# Mutating a nanobody against a YkvS family protein

Target, a YkvS family protein from Bacillaceae: MIKKLDRKSKAQVGEEILFTRQGKEHEGIVYKVQDNSVLVVISNDSKECLGYENNNTVVAHKNYCVLKPAKRFHN

Starting nanobody, numbered sequentially rather than by an antibody scheme: QLQLVESGGGLVQAGGSMRLSCAASGFSDIVVIGWHRQAPGKQRELVAKILLDDPLYDDSVKGRFTISRDNTKNTVYLQMNSLKVEDTAVYYCAATTVRDGRIRHYWGQGTQVTVSS

Modelled complex:
């Protein structure tokens, strides 16, 4: 599976993103798109690393890249 | 261990109905769960998914298929009505989690659905 980062795309609901916060990279799944940001679900590890109380966070559109899944070609 | 197990596939006449089930065992952090299908010689395509609490459908199945989830059993269902020959495919259960800062995708082994005219 090959992922292509798209640093200039605005994410849509269901897309996957990569963002850096407190010096570490985190991945998340977008569940809501707002005017200036997205709401994403993050792992328990990322939540604890960042000191958050839940698995949700907000990421401004300019602070993430969209991860694109590898296209499935077989069969 | 983490496992997705599909059931409910088989042979059905066009216009008929069928219900697929997918049991997700060992998961505690599913963000997306749903169904993809792959017809012979074609790419695997989304059929329906639930992102958190919101169902999403491919246009080709809207109004005919209903996805639902029983969180007490960690099971997702696909009710397929008004089946067409074009719905013939292997149907795969798929789940997406975020663990250890990474997105992970899981697939079942698939269940065959064959719609005959």

Every structure and outcome here comes from prediction, not from measurement.

## Step 1: p.Asp54Thr

Binder Asp54, in CDR2, has no stable contact with the target. Is the p.Asp54Thr variant expected to bind less well than the starting nanobody?

Result: No; better binding is expected, and this variant becomes the working design. Thr54 makes no lasting contact either. The mutation removes a negative charge, but the contacts do not explain the gain.

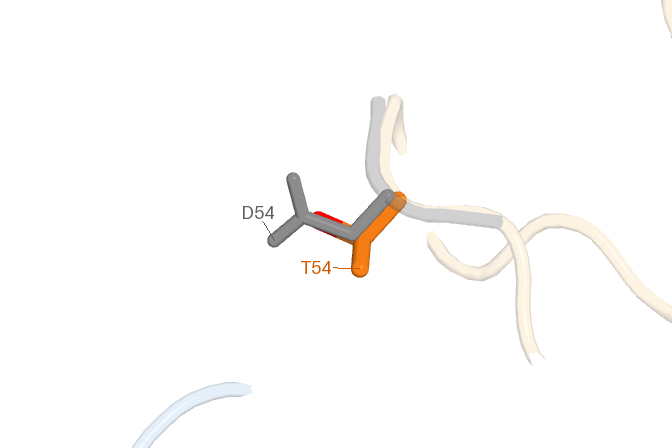
Close-up of p.Asp54Thr, old side chain gray and new one orange; target residues, blue in these views, are too distant to appear here. Throughout, dashed lines are the polar contacts of just the one model drawn; the text follows the consensus of the predictions, so the two can differ.

## Step 2: p.Gly101Glu

Binder Gly101, in CDR3, hydrogen-bonds through its backbone to target Ser43 and the backbone of target Glu27. What does p.Gly101Glu do to the predicted strength of the complex?

Result: It weakens it, so Gly101 stays. Glu101 keeps those bonds, forms a salt bridge with target Lys24 and rests against target Asp45 and Ser46. The added contacts do not explain the loss; perhaps the loop needs glycine's flexibility, or an acid sits poorly beside Asp45.

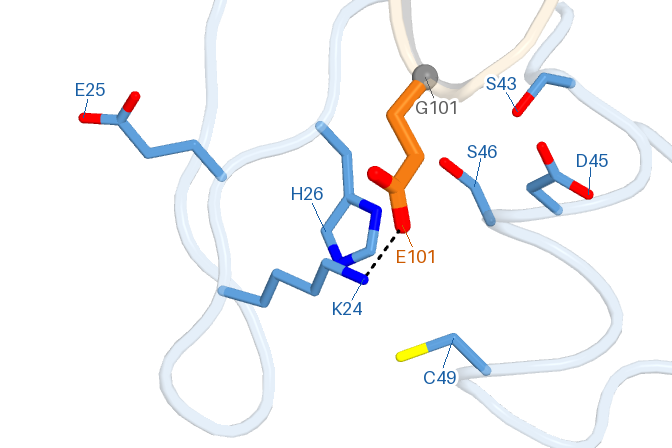
The p.Gly101Glu mutation, with target residues including Lys24, Ser43, Asp45 and Ser46.

## Step 3: p.Leu51Met

Binder Leu51, in CDR2, lies against target Val13 and Tyr31. Does p.Leu51Met reduce predicted binding?

Result: Yes, it reduces it greatly, and Leu51 is retained. The variant cannot be placed reliably on the target, so its contacts are unknown. Methionine is also hydrophobic, which suggests that this patch depends on leucine's branched shape.

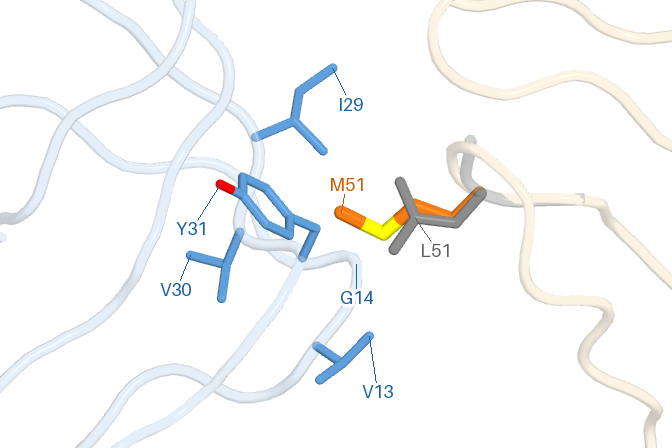
The p.Leu51Met variant laid onto the earlier design's pose, near target Val13, Ile29 and Tyr31.

## Step 4: p.Ile103Arg

Binder Ile103, in CDR3, covers the target's strand residues Glu16, Glu27, Gly28 and Ile29, and its backbone hydrogen-bonds to Glu27. Is the p.Ile103Arg variant expected to bind less well than the working design?

Result: Yes, far weaker binding is expected, and the mutation is dropped. No dependable arrangement of the complex emerges. Although the nearby glutamates might seem to invite a positive charge, the site probably needs compact, nonpolar packing over target Gly28 and Ile29.

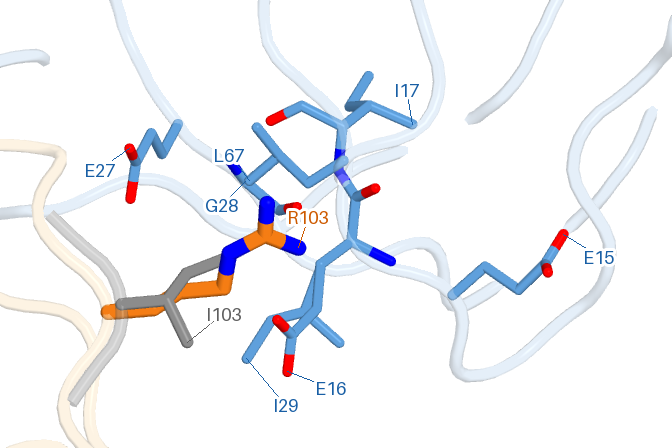
The p.Ile103Arg variant superposed on the earlier design's pose, with target Glu16, Glu27, Gly28 and Ile29.

## Step 5: p.Val98Ala and p.Ile103Met

In the binder's CDR3, Val98 touches target Ile29, Ile42 and Ser43, while Ile103 lies across target Glu16 and Glu27 through Ile29. What do p.Val98Ala and p.Ile103Met together do to the modelled strength of the complex?

Result: They weaken it severely, leaving the binder's placement uncertain, and neither is kept. Both replace branched side chains around target Ile29, which may undo a close hydrophobic fit. Their separate effects cannot be told apart.

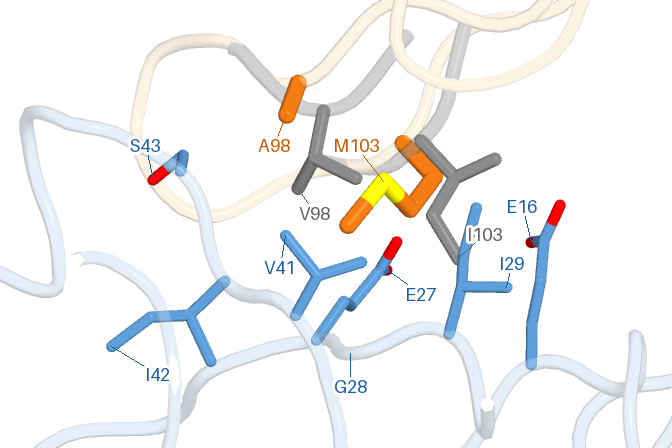
The p.Val98Ala and p.Ile103Met mutations, with target Glu16, Glu27, Ile29, Ile42 and Ser43.

## Step 6: p.Leu56Tyr and p.Val98Leu

Binder Leu56, in CDR2, has no consistent target partner; binder Val98, in CDR3, meets target Ile29, Ile42 and Ser43. Does combining p.Leu56Tyr with p.Val98Leu reduce predicted binding?

Result: No, it increases it, and both join the working design. Tyr56 reaches target Val13, and Leu98 adds target Val41 to valine's contacts. Elsewhere, binder Leu52 loses its packing against target Val41, while binder Gly101 and Arg102 lose their backbone bond and packing, respectively, with target Glu27. Fuller hydrophobic coverage plausibly outweighs these losses, though neither mutation can be credited alone.

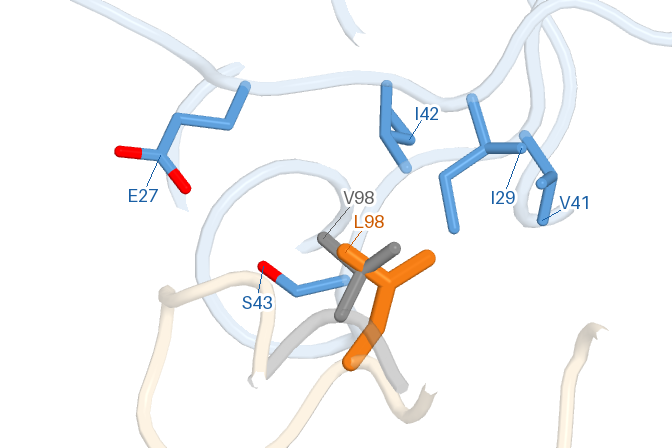
The p.Val98Leu mutation, with target Glu27, Ile29, Val41, Ile42 and Ser43.

## Step 7: p.Asp100Gly

Binder Asp100, in CDR3, only grazes target Asp45. Is the p.Asp100Gly variant predicted to bind less well than the working design?

Result: No, comparable binding is predicted, and Asp100 remains. The Gly100 backbone hydrogen-bonds to target Asp45, while binder His105 stops packing against target Glu16. These changes may offset each other, or the aspartate side chain may simply matter little.

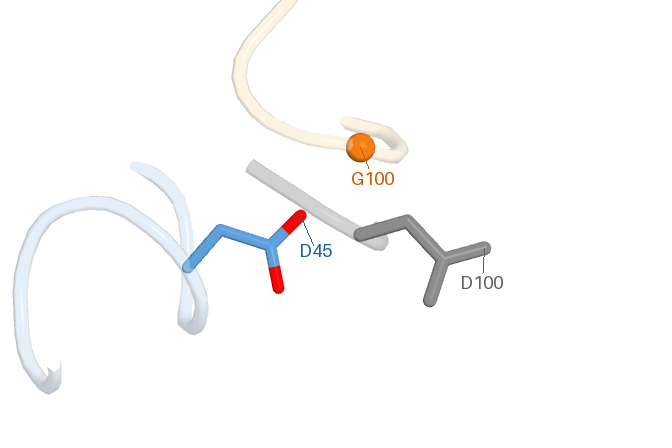
The p.Asp100Gly mutation beside target Asp45.

## Step 8: p.Gly101His and p.His105Glu

In the binder's CDR3, Gly101 now just brushes target Glu27, Ser43 and Asp45, while His105 leans on target Glu16 and hydrogen-bonds to it. What do p.Gly101His and p.His105Glu do to the computed strength of the complex?

Result: They weaken it, and both are set aside. His101 hydrogen-bonds to target His26 and Ser46, bonds through its backbone to Glu27 and Ser43, and presses against Asp45, Ser46 and Cys49. Binder Arg102 also regains target Glu27. Glu105, however, puts a negative charge beside target Glu16 where there was a hydrogen bond. That repulsion is a plausible cause, but losing glycine may also contribute.

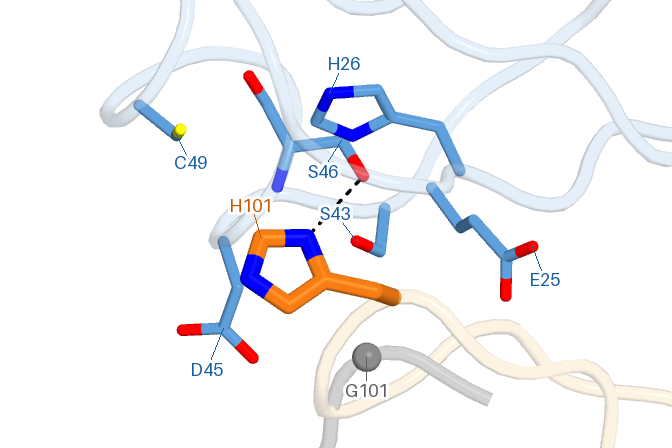
The p.Gly101His mutation, with target His26, Ser43, Asp45, Ser46 and Cys49.

## Step 9: p.Arg104Tyr

Binder Arg104, in CDR3, makes no persistent contact with the target. Does p.Arg104Tyr reduce expected binding?

Result: No, it increases it, and Tyr104 enters the working design. The tyrosine has no regular target partner either, but binder Gly101 recovers its backbone bond with target Glu27, and binder Arg102 settles against that residue again. Binder His105 loses its packing against target Glu16. The benefit may be indirect, through the shape of the loop.

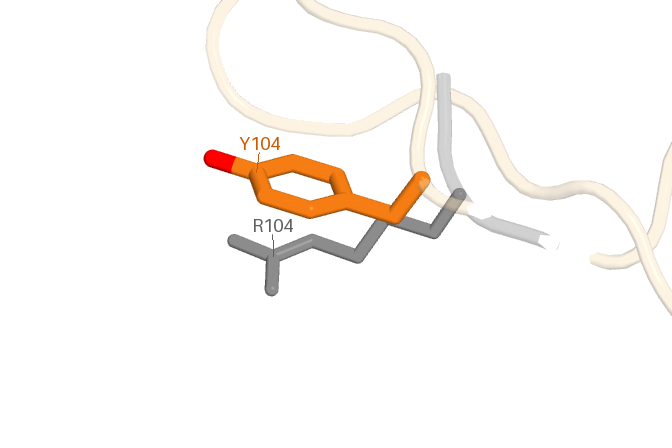
The p.Arg104Tyr mutation, with no target residue near enough to draw.

## Step 10: p.Arg102His

Binder Arg102, in CDR3, lies along target Glu27. Is the p.Arg102His variant expected to bind less well than the working design?

Result: Yes, weaker binding is expected, so Arg102 stays. His102 still touches Glu27 and adds a hydrogen bond to it. Binder Val31 gains target Val41, but binder Ile103 loses target Gly28. Arginine's positive charge may suit this acidic neighbour better than a mostly neutral histidine does.

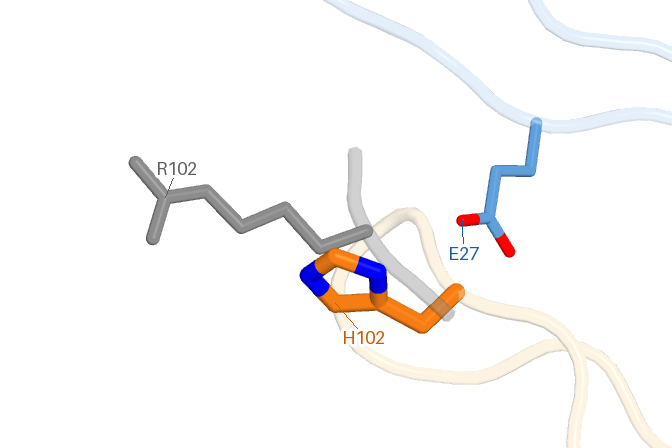
The p.Arg102His mutation next to target Glu27.

## Step 11: p.Asp100Arg and p.Ile103His

In the binder's CDR3, Asp100 now makes a backbone hydrogen bond to target Asp45, with their negative charges close together. Binder Ile103 spans target Glu16 and Glu27 through Ile29. What do p.Asp100Arg and p.Ile103His do to the predicted strength of the complex?

Result: They weaken it sharply, no trustworthy binding geometry is found, and both are discarded. Losing Ile103 is the likelier cause, given the earlier replacements there and the tolerance for glycine at position 100, but an effect of Arg100 cannot be excluded.

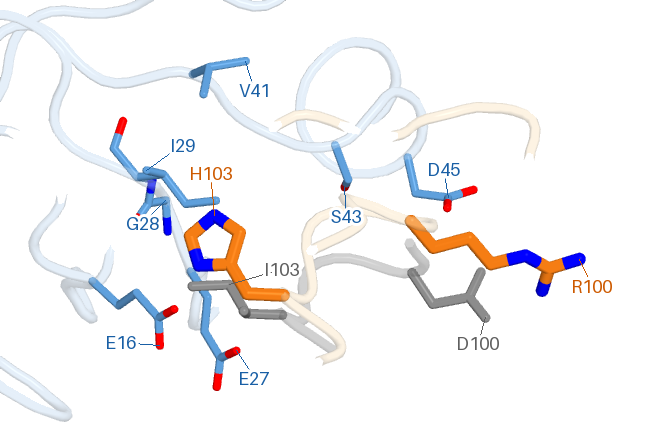
The p.Asp100Arg and p.Ile103His variant laid onto the earlier design's pose, with target Glu16, Glu27, Ile29 and Asp45.

## Step 12: p.Leu51Trp

Binder Leu51, in CDR2, currently rests on target Tyr31. Does p.Leu51Trp reduce modelled binding?

Result: Yes, by a wide margin, and Leu51 is kept. The variant has no reliable placement from which to read contacts. Tryptophan may be too bulky, and with methionine also faring badly, the site appears to select for shape as well as hydrophobicity.

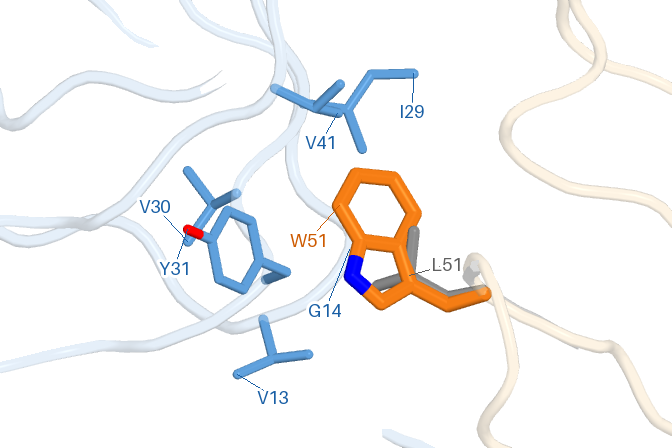
The p.Leu51Trp variant overlaid on the earlier design's pose, with target Val13, Ile29, Tyr31 and Val41.

## Step 13: p.Lys49Ile and p.Thr96Trp

Binder Lys49, in CDR2, skims target Gly14, and binder Thr96, in CDR3, lightly touches target Glu16 and Ile29. Is a variant with p.Lys49Ile and p.Thr96Trp predicted to bind less well than the working design?

Result: Yes, weaker binding is predicted, and neither is carried forward. Ile49 finds no stable partner. Trp96 sits against target Ile29, while binder Leu98 loses that contact. The large ring may displace a better-fitting neighbour, although removing the lysine could matter too.

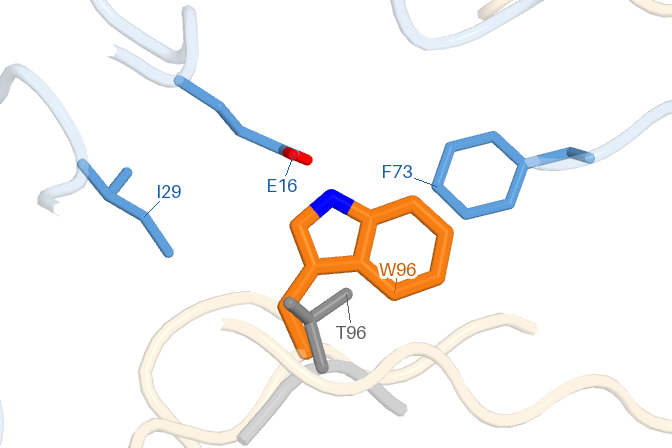
The p.Thr96Trp mutation, with target Glu16, Ile29 and Phe73.

## Step 14: p.Arg99Lys

Binder Arg99, in CDR3, has only glancing contact with target Ser43 and Asp45. What does p.Arg99Lys do to the expected strength of the complex?

Result: Nothing notable, so the working design keeps Arg99. Lys99 just grazes target Ser43. Preserving the charge at such a lightly engaged position probably disturbs little.

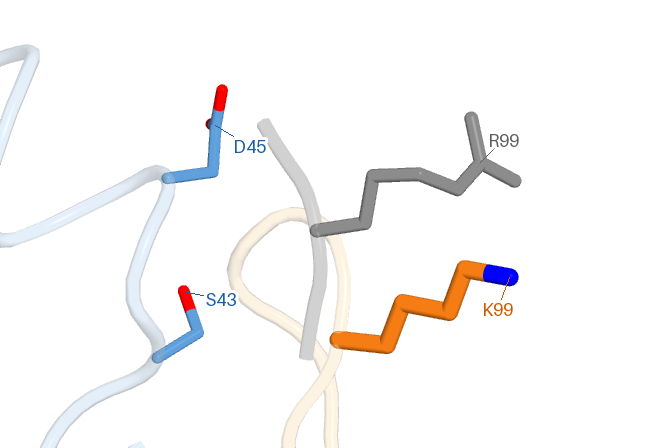
The p.Arg99Lys mutation near target Ser43 and Asp45.

## Step 15: p.Leu52Val

Binder Leu52, in CDR2, sits against target Tyr31. Does p.Leu52Val reduce predicted binding?

Result: No, predicted binding holds, though the mutation is not adopted. Val52 gives up Tyr31 and only brushes target Val41, while binder Val31 gains packing against Val41. That contact may compensate for the shorter side chain.

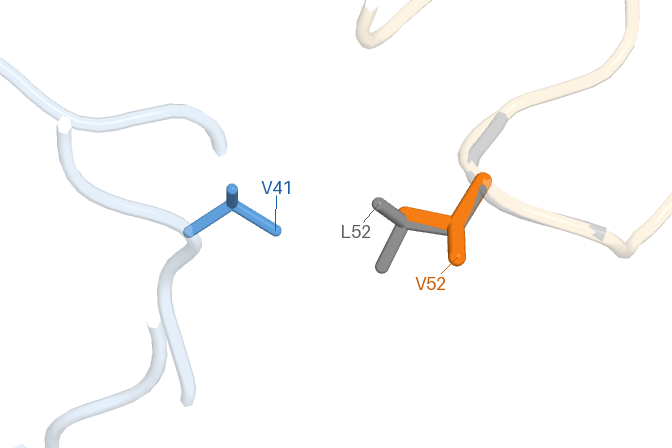
The p.Leu52Val mutation beside target Val41, with the old binder laid onto the new pose.

## Step 16: p.Thr96Ala

Binder Thr96, in CDR3, makes marginal contact with target Glu16 and Ile29. Is the p.Thr96Ala variant expected to bind less well than the working design?

Result: No, comparable binding is expected, and Thr96 stays. Ala96 retains a faint contact with target Ile29, suggesting that threonine's hydroxyl and methyl groups add little here.

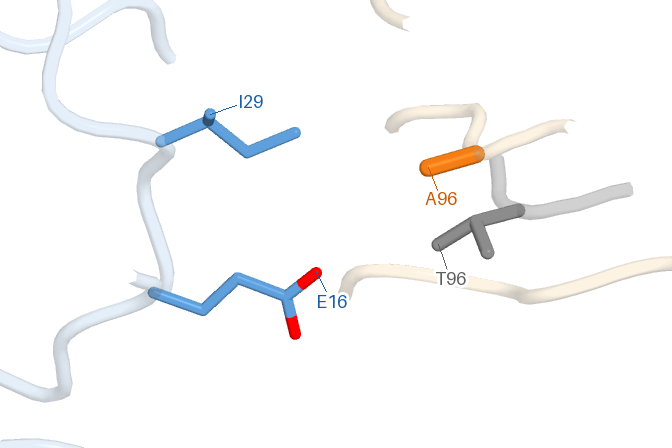
The p.Thr96Ala mutation, with target Glu16 and Ile29.

## Step 17: p.Pro55Asn

Binder Pro55, in CDR2, forms no lasting contact with the target. What does p.Pro55Asn do to the computed strength of the complex?

Result: Nothing notable, and the working design is unchanged. Asn55 is similarly unengaged, and the loop apparently does not depend on proline's rigidity.

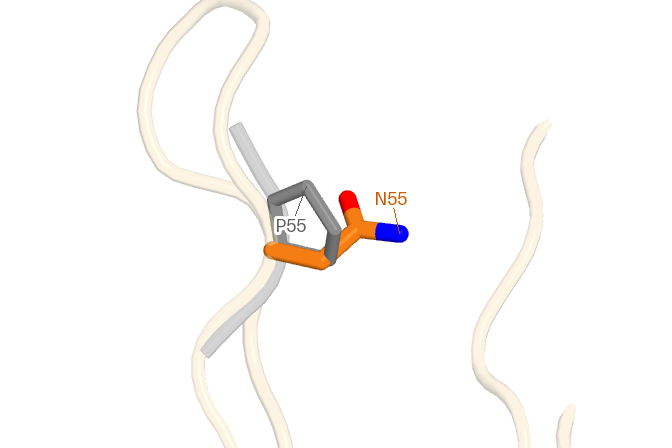
The p.Pro55Asn mutation, with the old binder laid onto the new pose and no target residue close enough to show.

## Which design comes out best?

The best is the working design from step 9, carrying p.Asp54Thr, p.Leu56Tyr, p.Val98Leu and p.Arg104Tyr. It is predicted to bind far better than the starting nanobody, and its interface is modelled with confidence.

Final sequence: QLQLVESGGGLVQAGGSMRLSCAASGFSDIVVIGWHRQAPGKQRELVAKILLDTPYYDDSVKGRFTISRDNTKNTVYLQMNSLKVEDTAVYYCAATTLRDGRIYHYWGQGTQVTVSS

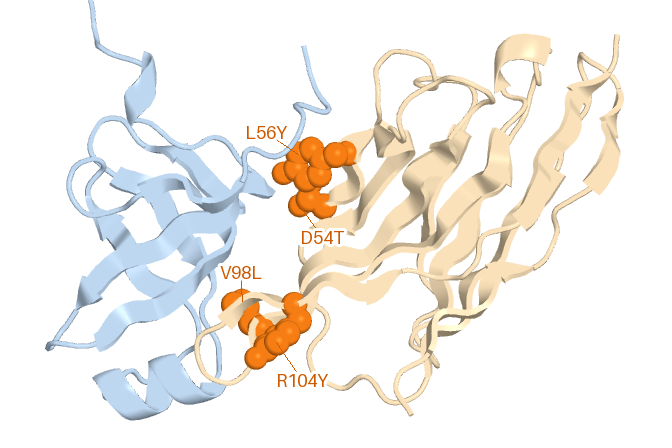
The whole final complex, target pale blue and binder pale orange, with side chains that differ from the start as orange spheres.

## What does this target want from a binder?

The predictions favor closely fitting hydrophobic side chains over the target's strands. Binder Val31, Val32, Leu98 and Ile103 gather around target Ile29, while binder Leu51 and Leu52 meet target Tyr31. Leu51 and Ile103 look least replaceable: every variant altering either fares far worse, whereas position 52 accepts valine. Binder Leu98 and Tyr56 are favored as a pair, reaching target Val41 and Val13 respectively.

Along the target's acidic residues, the predictions favor binder Gly101 for backbone pairing with target Glu27, a positive Arg102 against that same glutamate, and His105 as a hydrogen-bond partner for target Glu16. Binder Thr54 and Tyr104 help without stable contacts of their own, while the single mutations tried at binder positions 55, 96, 99 and 100 make little difference.

The predictions argue against methionine or tryptophan at binder position 51, arginine at 103, glutamate at 101 and histidine at 102. Paired mutations also cast doubt on methionine or histidine at 103, alanine at 98, an acid at 105 and a bulky ring at 96. Extra contacts alone are a poor guide, since variants that add a salt bridge or hydrogen bonds can still be predicted to bind less well.